Mutating a minibinder against NarL

The target is the two-component system response regulator NarL, from a Gammaproteobacteria bacterium.

Target sequence: MNDHQAPYSVIVIDDHPLFRRGAVQLFELDNSFKLIGDADGGEDGIELIRQLDPDLVLLDLNMKGMDGIAVLKKLNTIEHNSIIIMLTVSNSEDDIVAALRCGADGYLLKDMEPEEILIKLRRAIGGQTVLEEGISSRLANMLRNDTPAPPVNQVDFTVRENQIVALIAEGKSNKLIARELGISDGTVKVHVKNILRKLNLSSRLEIAVWAFENDYANSGQDQT

Starting binder sequence: PPRHQVNLAFRVLVAGYARAEPPRSPAARAHQIRNLERIVERARGYDPELVEIAEALIERLRQ

Here is the predicted structure of the unmutated complex.
């Protein structure tokens, strides 16, 4: 559901000129989207995100200089509200998992039919995960594996850390967490780093999985 | 966005439960069912595929 009067804004970050031109054609097929910019590199792409605040970013993985993983990591350090979908030729499961652990919201292959890409992008805007079959299982296995998170009764969280874990499980950004707790965004980032260390985890995604499994999710959550 | 990351976390958790052997302990089964029910509540209305998978898994765990 939305007002349907304004299209979702999109930018494309990809160092292949032919693909960027193809993106214009892709979004002409569907009035739900409007391509509002493109960049041929990661640093310019990040600047466009800051300037344009797009709803959706299509991000290539393999680019000269700053690649897609580096872009994702940099985006974790700035304020943005964009849905980040990898759109790339790489079907490597390691690449897919790395992108998701670094904050990508979905992962699509460039060899998909244009209509299928658009269907999946509409799903992503609606909040659905867009992943290749089997990747959720692979990620679940990797997260369960060689270095399990400690049991909840062995974790010594401060009061602040408990609050932040719960808010991460609710899907709140660092900015919203900071606002709700009356602290700075930088302070939230420090607490998240400490939570990662205490749980022996390496990503915000892993905190969310752990928190939900250990009853940190609040009942009656806002669904939007 | 953090909301999409939570939905990804739900997908990961559900996939993990689906691949694992059901726990032998009734308390552990009840815990998994409770988590799946909370996921269904959170995802209803915007991720129907995930809801369908989670509900099927709940039924399997109750056997």
């Amino acid at each position: 559901m939305n007002d349907h009067q304004a299209p979702y804004s999109v930018i494309v970050i990809d160092d292949h000129p032919l693909f960027r031109r193809g993106a214009v054609q892709l979004f002409e097929l569907d009035n739900s989207f409007k391509l509002i910019g493109d960049a041929d590199g990661g640093e310019d792409g990040i600047e466009l995100i800051r300037q344009l605040d797009p709803d959706l970013v299509l991000l290539d993985l393999n680019m000269k200089g700053m690649d897609g993983i580096a872009v994702l990591k940099k985006l974790n350090t700035i304020e943005h509200n964009s849905i980040i979908i990898m759109l790339t030729v790489s079907n490597s499961e390691d690449d897919i998992v790395a992108a998701l652990r670094c904050g990508a919201d979905g992962y699509l292959l460039k060899d998909m039919e244009p209509e299928e890409i658009l269907i999946k992008l509409r799903r992503a805007i609606g909040g659905q995960t867009v992943l290749e079959e089997g990747i959720s299982s692979r990620l679940a296995n990797m997260l369960r594996n060689d270095t399990p998170a400690p049991p909840v009764n062995q974790v010594d969280f401060t009061v602040r850390e408990n609050q932040i874990v719960a808010l991460i499980a609710e899907g709140k950004s660092n900015k919203l967490i900071a606002r709700e707790l009356g602290i700075s965004d930088g302070t939230v980032k420090v607490h998240v780093k400490n939570i990662l260390r205490k749980l022996n985890l390496s990503s915000r995604l892993e905190i969310a999985v752990w928190a939900f499994e250990n009853d940190y999710a609040n009942s009656g959550q806002d669904q939007t | 966005p953090p909301r999409h990351q939570v939905n990804l976390a739900f997908r990961v958790l559900v996939a993990g439960y689906a691949r694992a052997e059901p726990p032998r302990s009734p308390a552990a089964r009840a815990h998994q069912i409770r988590n799946l029910e909370r996921i269904v509540e959170r995802a209803r209305g915007y991720d129907p595929e995930l809801v369908e998978i989670a509900e099927a898994l709940i039924e399997r765990l109750r056997q």

Every structure and binding outcome described here is a computational prediction, not a measurement.

Design 1. F10Y+Y46M is predicted to be tolerated, with binding about unchanged. In the binder's first helix, Y10 lies against target F212 just as F10 does, so the added hydroxyl appears to fit without supplying a new contact. At loop position 46, the tyrosine's packing on target G127 gives way to a backbone hydrogen bond with target Q128. Binder R42 also loses its hydrogen bond to the backbone of target A169. Neither mutation is kept, and the starting binder remains the parent sequence.

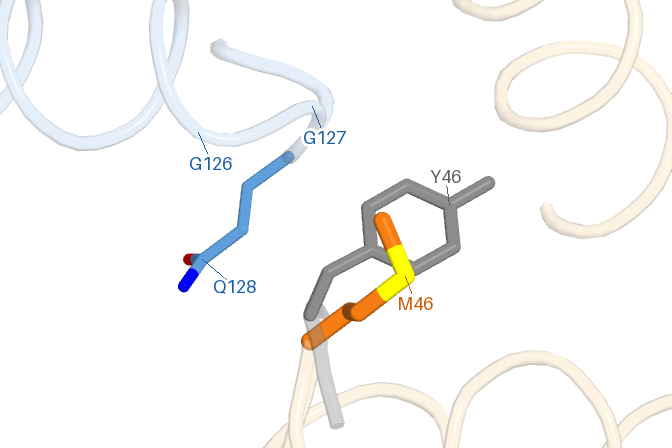
Y46M beside target G126, G127 and Q128, with the old side chain in gray, the new one in orange and target residues in blue. These views use one predicted model apiece and draw its polar contacts as dashes; the text follows the consensus of the predictions, so the two can differ.

Design 2. V12Y+R38V is predicted to diminish binding. In the parent sequence, V12 of the first helix rests among target L139, A140 and V209, while R38 of the second helix lies on target F212 and forms a salt bridge with target D215. The variant has no reliable placement on the target. Tyrosine may be too large for the hydrophobic site around position 12, and valine cannot supply the arginine's charge or reach. Either could account for the loss, and both are dropped.

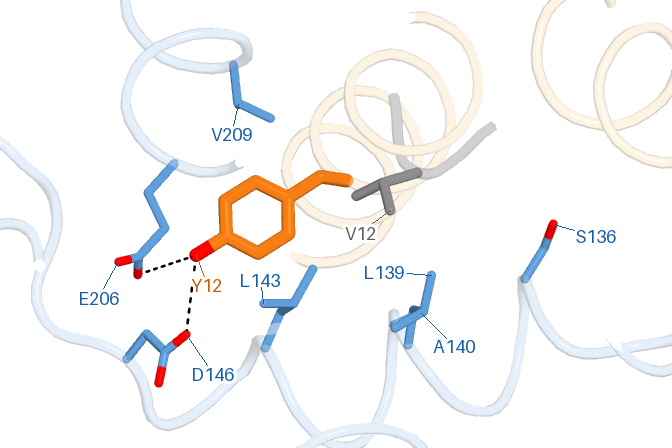
V12Y near target L139, A140, L143 and V209.

Design 3. P2F+N35F is predicted to be damaging. P2, at the start of the first helix, normally touches target K172 and S173. N35, in the second helix, only grazes target F212, E213 and D215. Both mutations put a large hydrophobic ring beside a partly charged surface, which may suit it poorly, but the modelled complex is too uncertain to show a cause. The parent sequence is unchanged.

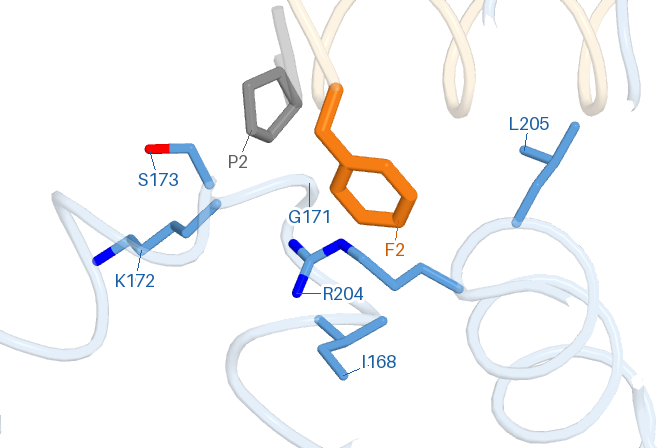
P2F near target G171, K172 and S173.

Design 4. With A9V+L13W, predicted binding diminishes. Both residues face the target from the first helix, A9 against target A208 and V209, and L13 against target F212 and E213. No dependable binding mode emerges for the variant. Enlarging two side chains on the same face could keep the helix from settling against the target, although their separate effects are unknown. Neither is carried forward.

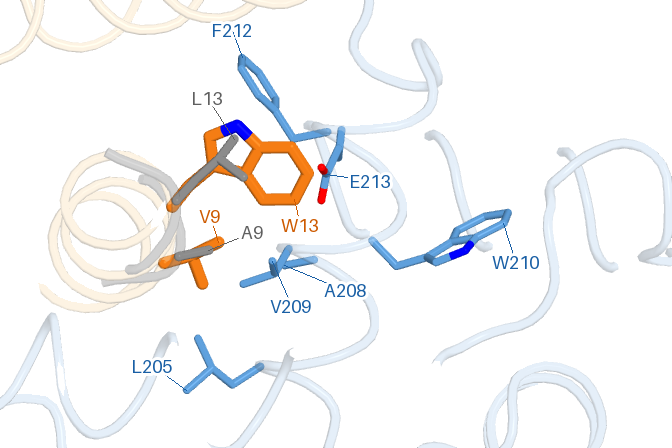
A9V and L13W, with the variant overlaid on the parent sequence's pose, near target A208, V209, F212 and E213.

Design 5. Q5F+V12I is predicted to boost binding. Binder Q5 hydrogen bonds to target D105 and to the backbone of target G103 and A104. F5 gives up those bonds and instead nestles against target I168, G171, R204, L205 and A208, a largely nonpolar patch that suits an aromatic ring. I12 retains the valine's contacts with target L139, A140 and V209 and also reaches L143 and L205. Elsewhere, binder R3 gains contact with target G127, V6 leaves target G171, and R42 loses its hydrogen bonds to the backbone of target A169 and E170. Greater hydrophobic burial plausibly outweighs the lost polar contacts, though the benefit cannot be assigned to either mutation alone. This becomes the parent sequence.

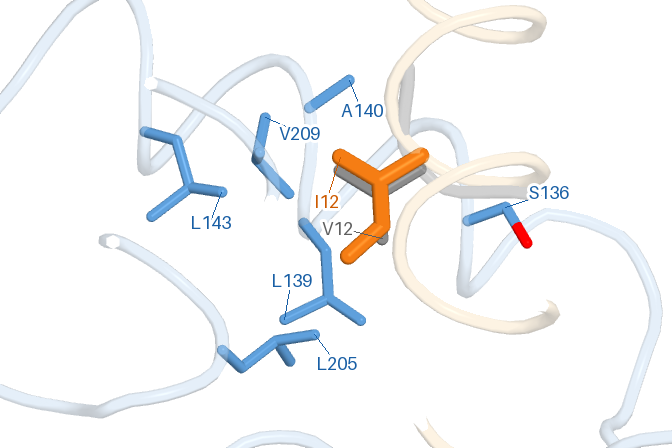
V12I among target L139, A140, L143, L205 and V209.

Design 6. P1L+H31Y is predicted to diminish binding sharply. The N-terminal P1 sits on target S82, I83 and D105, and H31 in the second helix hydrogen bonds to target D215 and the backbone of E213. The variant cannot be placed with confidence. A longer tyrosine may be unable to reproduce the histidine's bonding geometry, and leucine lacks the compact, rigid ring of proline. Both mutations are discarded.

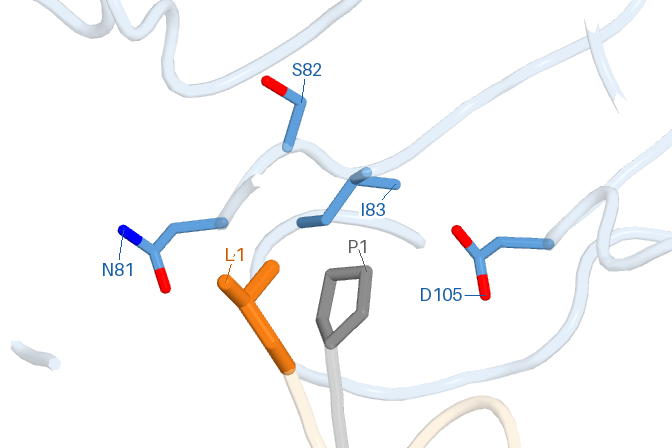
P1L next to target S82, I83 and D105.

Design 7. L13I+A15Y is predicted to be advantageous. In the first helix, I13 keeps the leucine's contacts with target F212 and E213 and adds V209. Y15 meets the same target residues as the alanine, S136 and S137, but offers a broader surface. New hydrogen bonds link binder R11 to target S136, Y17 to target E213, and R38 to the backbone of target F212. Meanwhile, binder H31 stops packing against target D215, as does D47 against target Q128. The gain may reflect a small adjustment in how the whole binder sits. Both mutations enter the parent sequence.

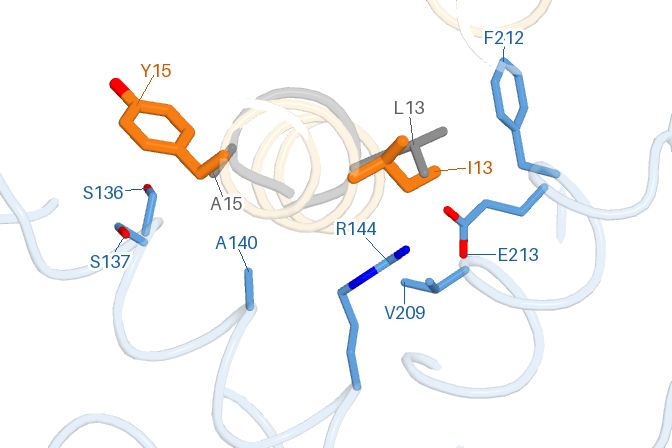
L13I and A15Y with target S136, S137, V209, F212 and E213.

Design 8. R24E+E41R is predicted to be strongly damaging. Neither position, 24 in a loop or 41 in the second helix, keeps a consistent contact with the target before or after mutation. The hydrogen bond from binder Y17 to target E213 disappears, but that hardly explains so large a loss. The charge reversals might disturb the binder's own structure. The parent sequence stays as it is.

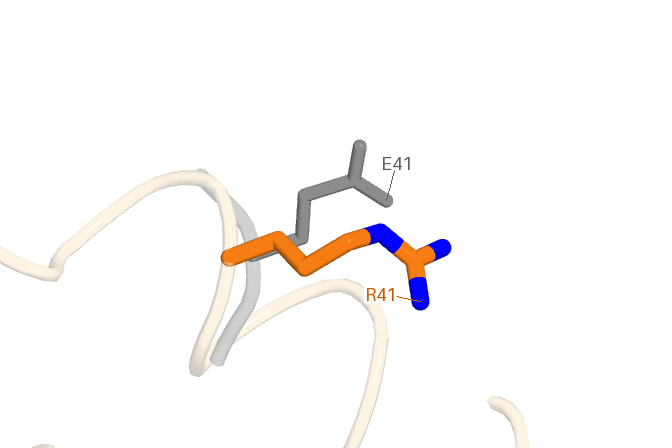
E41R, with no target residue close enough to be drawn.

Design 9. For A9P+Y17N, a severe loss of binding is predicted. In the parent sequence, A9 lightly brushes target L205, A208 and V209, and Y17 hydrogen bonds to target E213. The variant's position on the target is unresolved. Proline lacks the backbone NH that a helix needs and could distort the first helix in the middle of the interface, while asparagine is probably too short to replace the tyrosine's bond. Neither is retained.

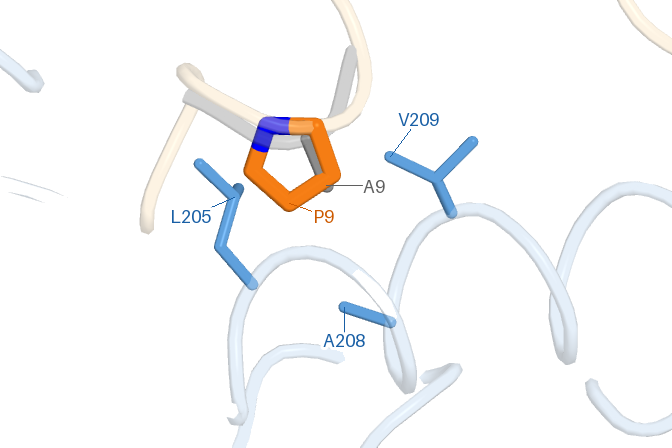
A9P facing target L205, A208 and V209.

Design 10. R11I+R24E is predicted to boost binding. In the first helix, R11 hydrogen bonds to target S136, whereas I11 packs against both S136 and T129. Binder L8 gains a backbone hydrogen bond with target T129, and D47 now touches and hydrogen bonds to target Q128. A compact hydrophobic side chain may let the helix settle more snugly here. E24 still has no lasting target contact, so R11I is the likelier contributor, although it is not tested alone. The shared R24E also suggests that the loss in design 8 involves E41R. Design 10 becomes the parent sequence.

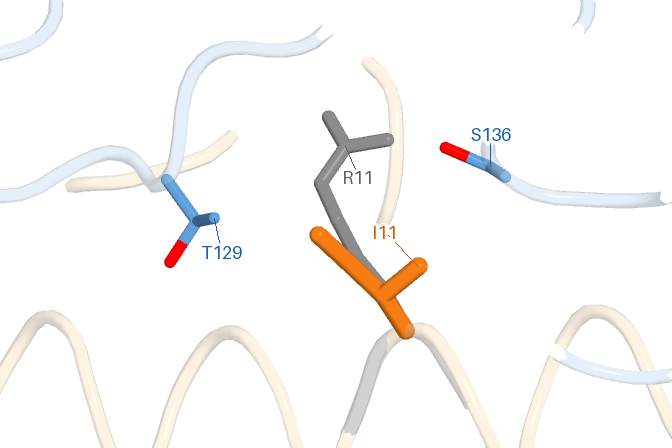
R11I beside target T129 and S136.

Design 11. S25D+R34K is predicted to be tolerated, neither helping nor harming appreciably. Loop position 25 has no persistent target contact as serine or aspartate. In the second helix, R34 only skims target D215, while K34 forms a salt bridge with it. Binder I11, however, loses contact with target T129. These changes may cancel, or the salt bridge may add little because water competes for the charges. The mutations are not adopted.

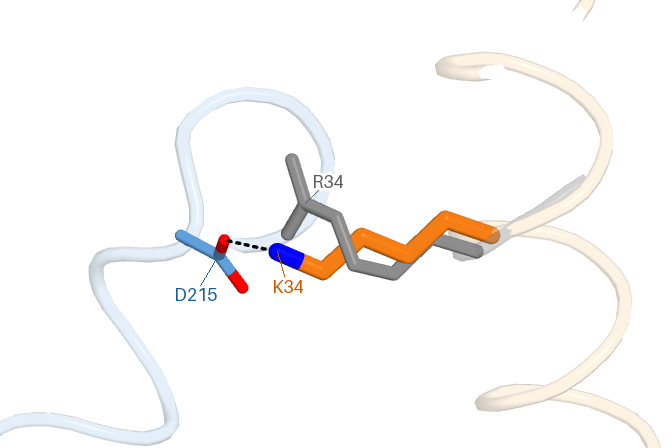
R34K near target D215.

Design 12. F10M+D47Q is predicted to diminish binding greatly. M10 still touches target F212, but without ring-to-ring packing. In the loop, Q47 loses the aspartate's hydrogen bond and packing with target Q128 and only grazes T129. Binder H4 and N7 lose backbone-mediated hydrogen bonds with target T129, and V6 moves from target E170 to F212. Binder P1 gains contact with target G127, and R42 bonds to the backbone of target A169, apparently without compensating. Loosening around target Q128 and T129 is a plausible cause, but either mutation could trigger it. Both are dropped.

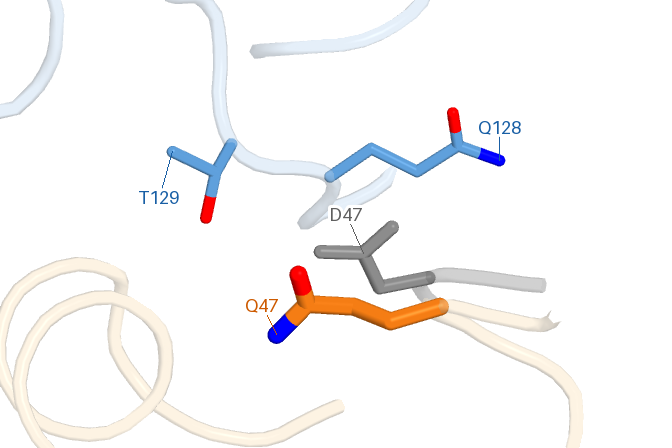
D47Q near target Q128 and T129.

Design 13. R34F+E49F is predicted to be highly damaging. R34 has only marginal contact with target D215, but E49 in the third helix forms a salt bridge with target R123. No trustworthy complex is obtained for the variant. Phenylalanine cannot pair with either charge, and these polar sites may offer little burial for its ring. The parent sequence is retained.

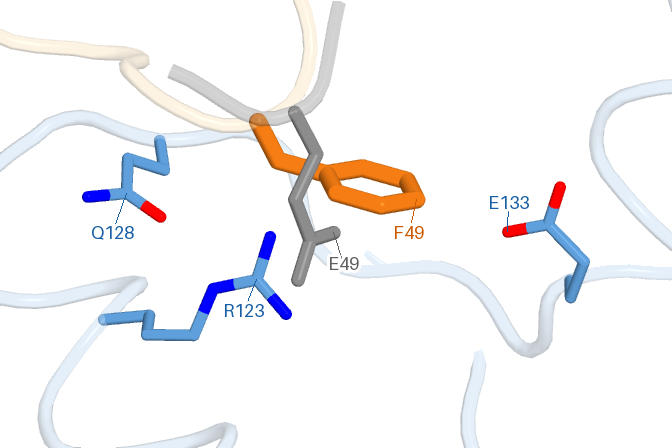
E49F near target R123, Q128 and E133.

Design 14. I11T+R19F is predicted to diminish binding. T11 hydrogen bonds to target T129 but gives up the isoleucine's packing on T129 and S136. Farther along the first helix, F19 keeps the arginine's contact with target S137, loses N141 and gains a backbone hydrogen bond with target R144. Binder H4 and N7 again lose backbone-mediated bonds with target T129, and L8 no longer packs against it. The new hydrogen bonds seem a poor exchange for this network, though the effect of R19F cannot be separated from that of I11T. Neither is kept.

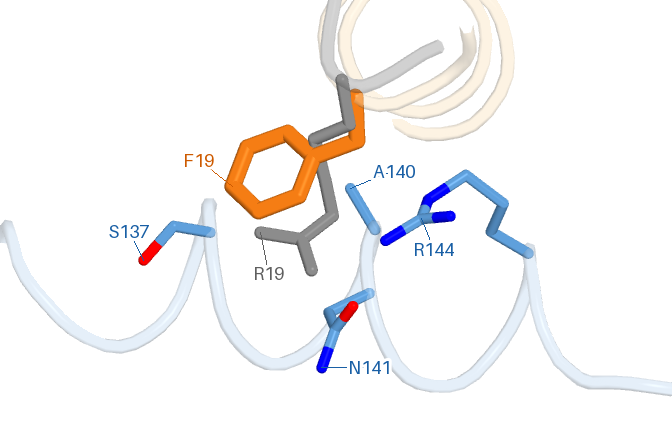
R19F near target S137, A140, N141 and R144.

Design 15. F5D+N7Y is predicted to be very damaging. In the parent sequence, F5 covers the patch formed by target I168, G171, R204, L205 and A208, while N7 hydrogen bonds to both the side chain and backbone of target T129. The variant has no well-defined binding mode. Aspartate would bring a charge into mostly nonpolar surroundings, and tyrosine is unlikely to match the short amide's bonding pattern. Both mutations are rejected.

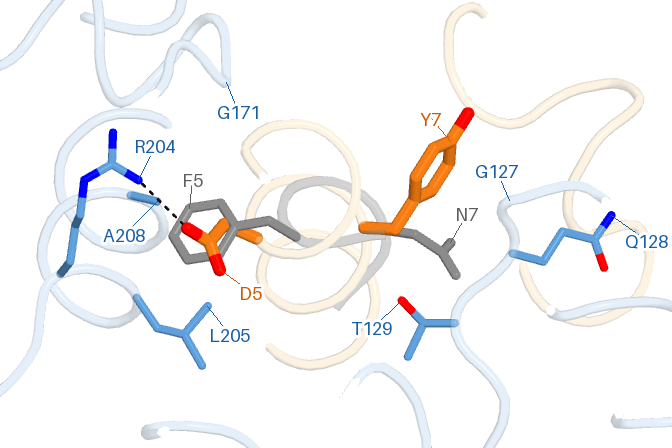
F5D and N7Y near target Q128, T129, R204, L205 and A208.

The best overall is design 10, which carries Q5F, R11I, V12I, L13I, A15Y and R24E. It is predicted to bind far better than the starting binder, with a confidently modelled interface.

Final binder sequence: PPRHFVNLAFIIIVYGYARAEPPESPAARAHQIRNLERIVERARGYDPELVEIAEALIERLRQ

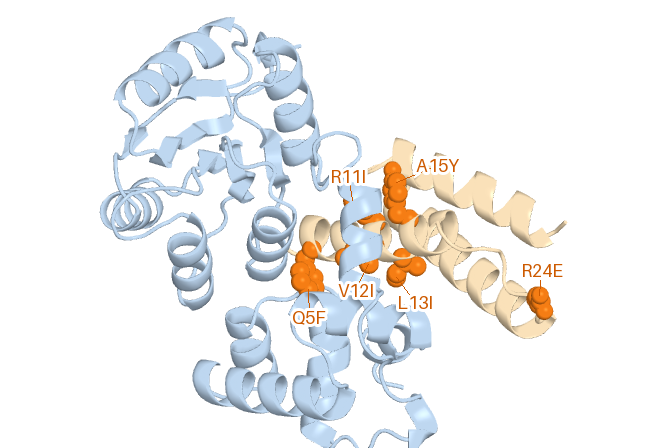
The whole final complex, with the target in pale blue, the binder in pale orange and side chains that differ from the start as orange spheres.

Against NarL, the predictions favor a first helix with a closely fitted hydrophobic face. Binder position 5 suits an aromatic ring against target I168, L205 and A208, with binder L8 touching target L100 and L205. Isoleucine is favored at 11 beside target T129 and S136, at 12 among target L139, L143, L205 and V209, and at 13 against target V209 and F212. Position 10 accepts phenylalanine or tyrosine against target F212, and position 15 has room for tyrosine over target S136 and S137.

Around this core, the predictions favor keeping specific polar pairs: binder H4 and N7 with target T129, D47 with target Q128, Y17 and H31 with target E213, R38 with target D215, and E49 with target R123. They argue against large rings at binder positions 12 and 13, valine or proline at 9, a negative charge at 5, charge reversal at 41, and hydrophobic replacements for salt-bridging residues. Because every design changes a pair of residues, each of these single-position preferences remains an inference.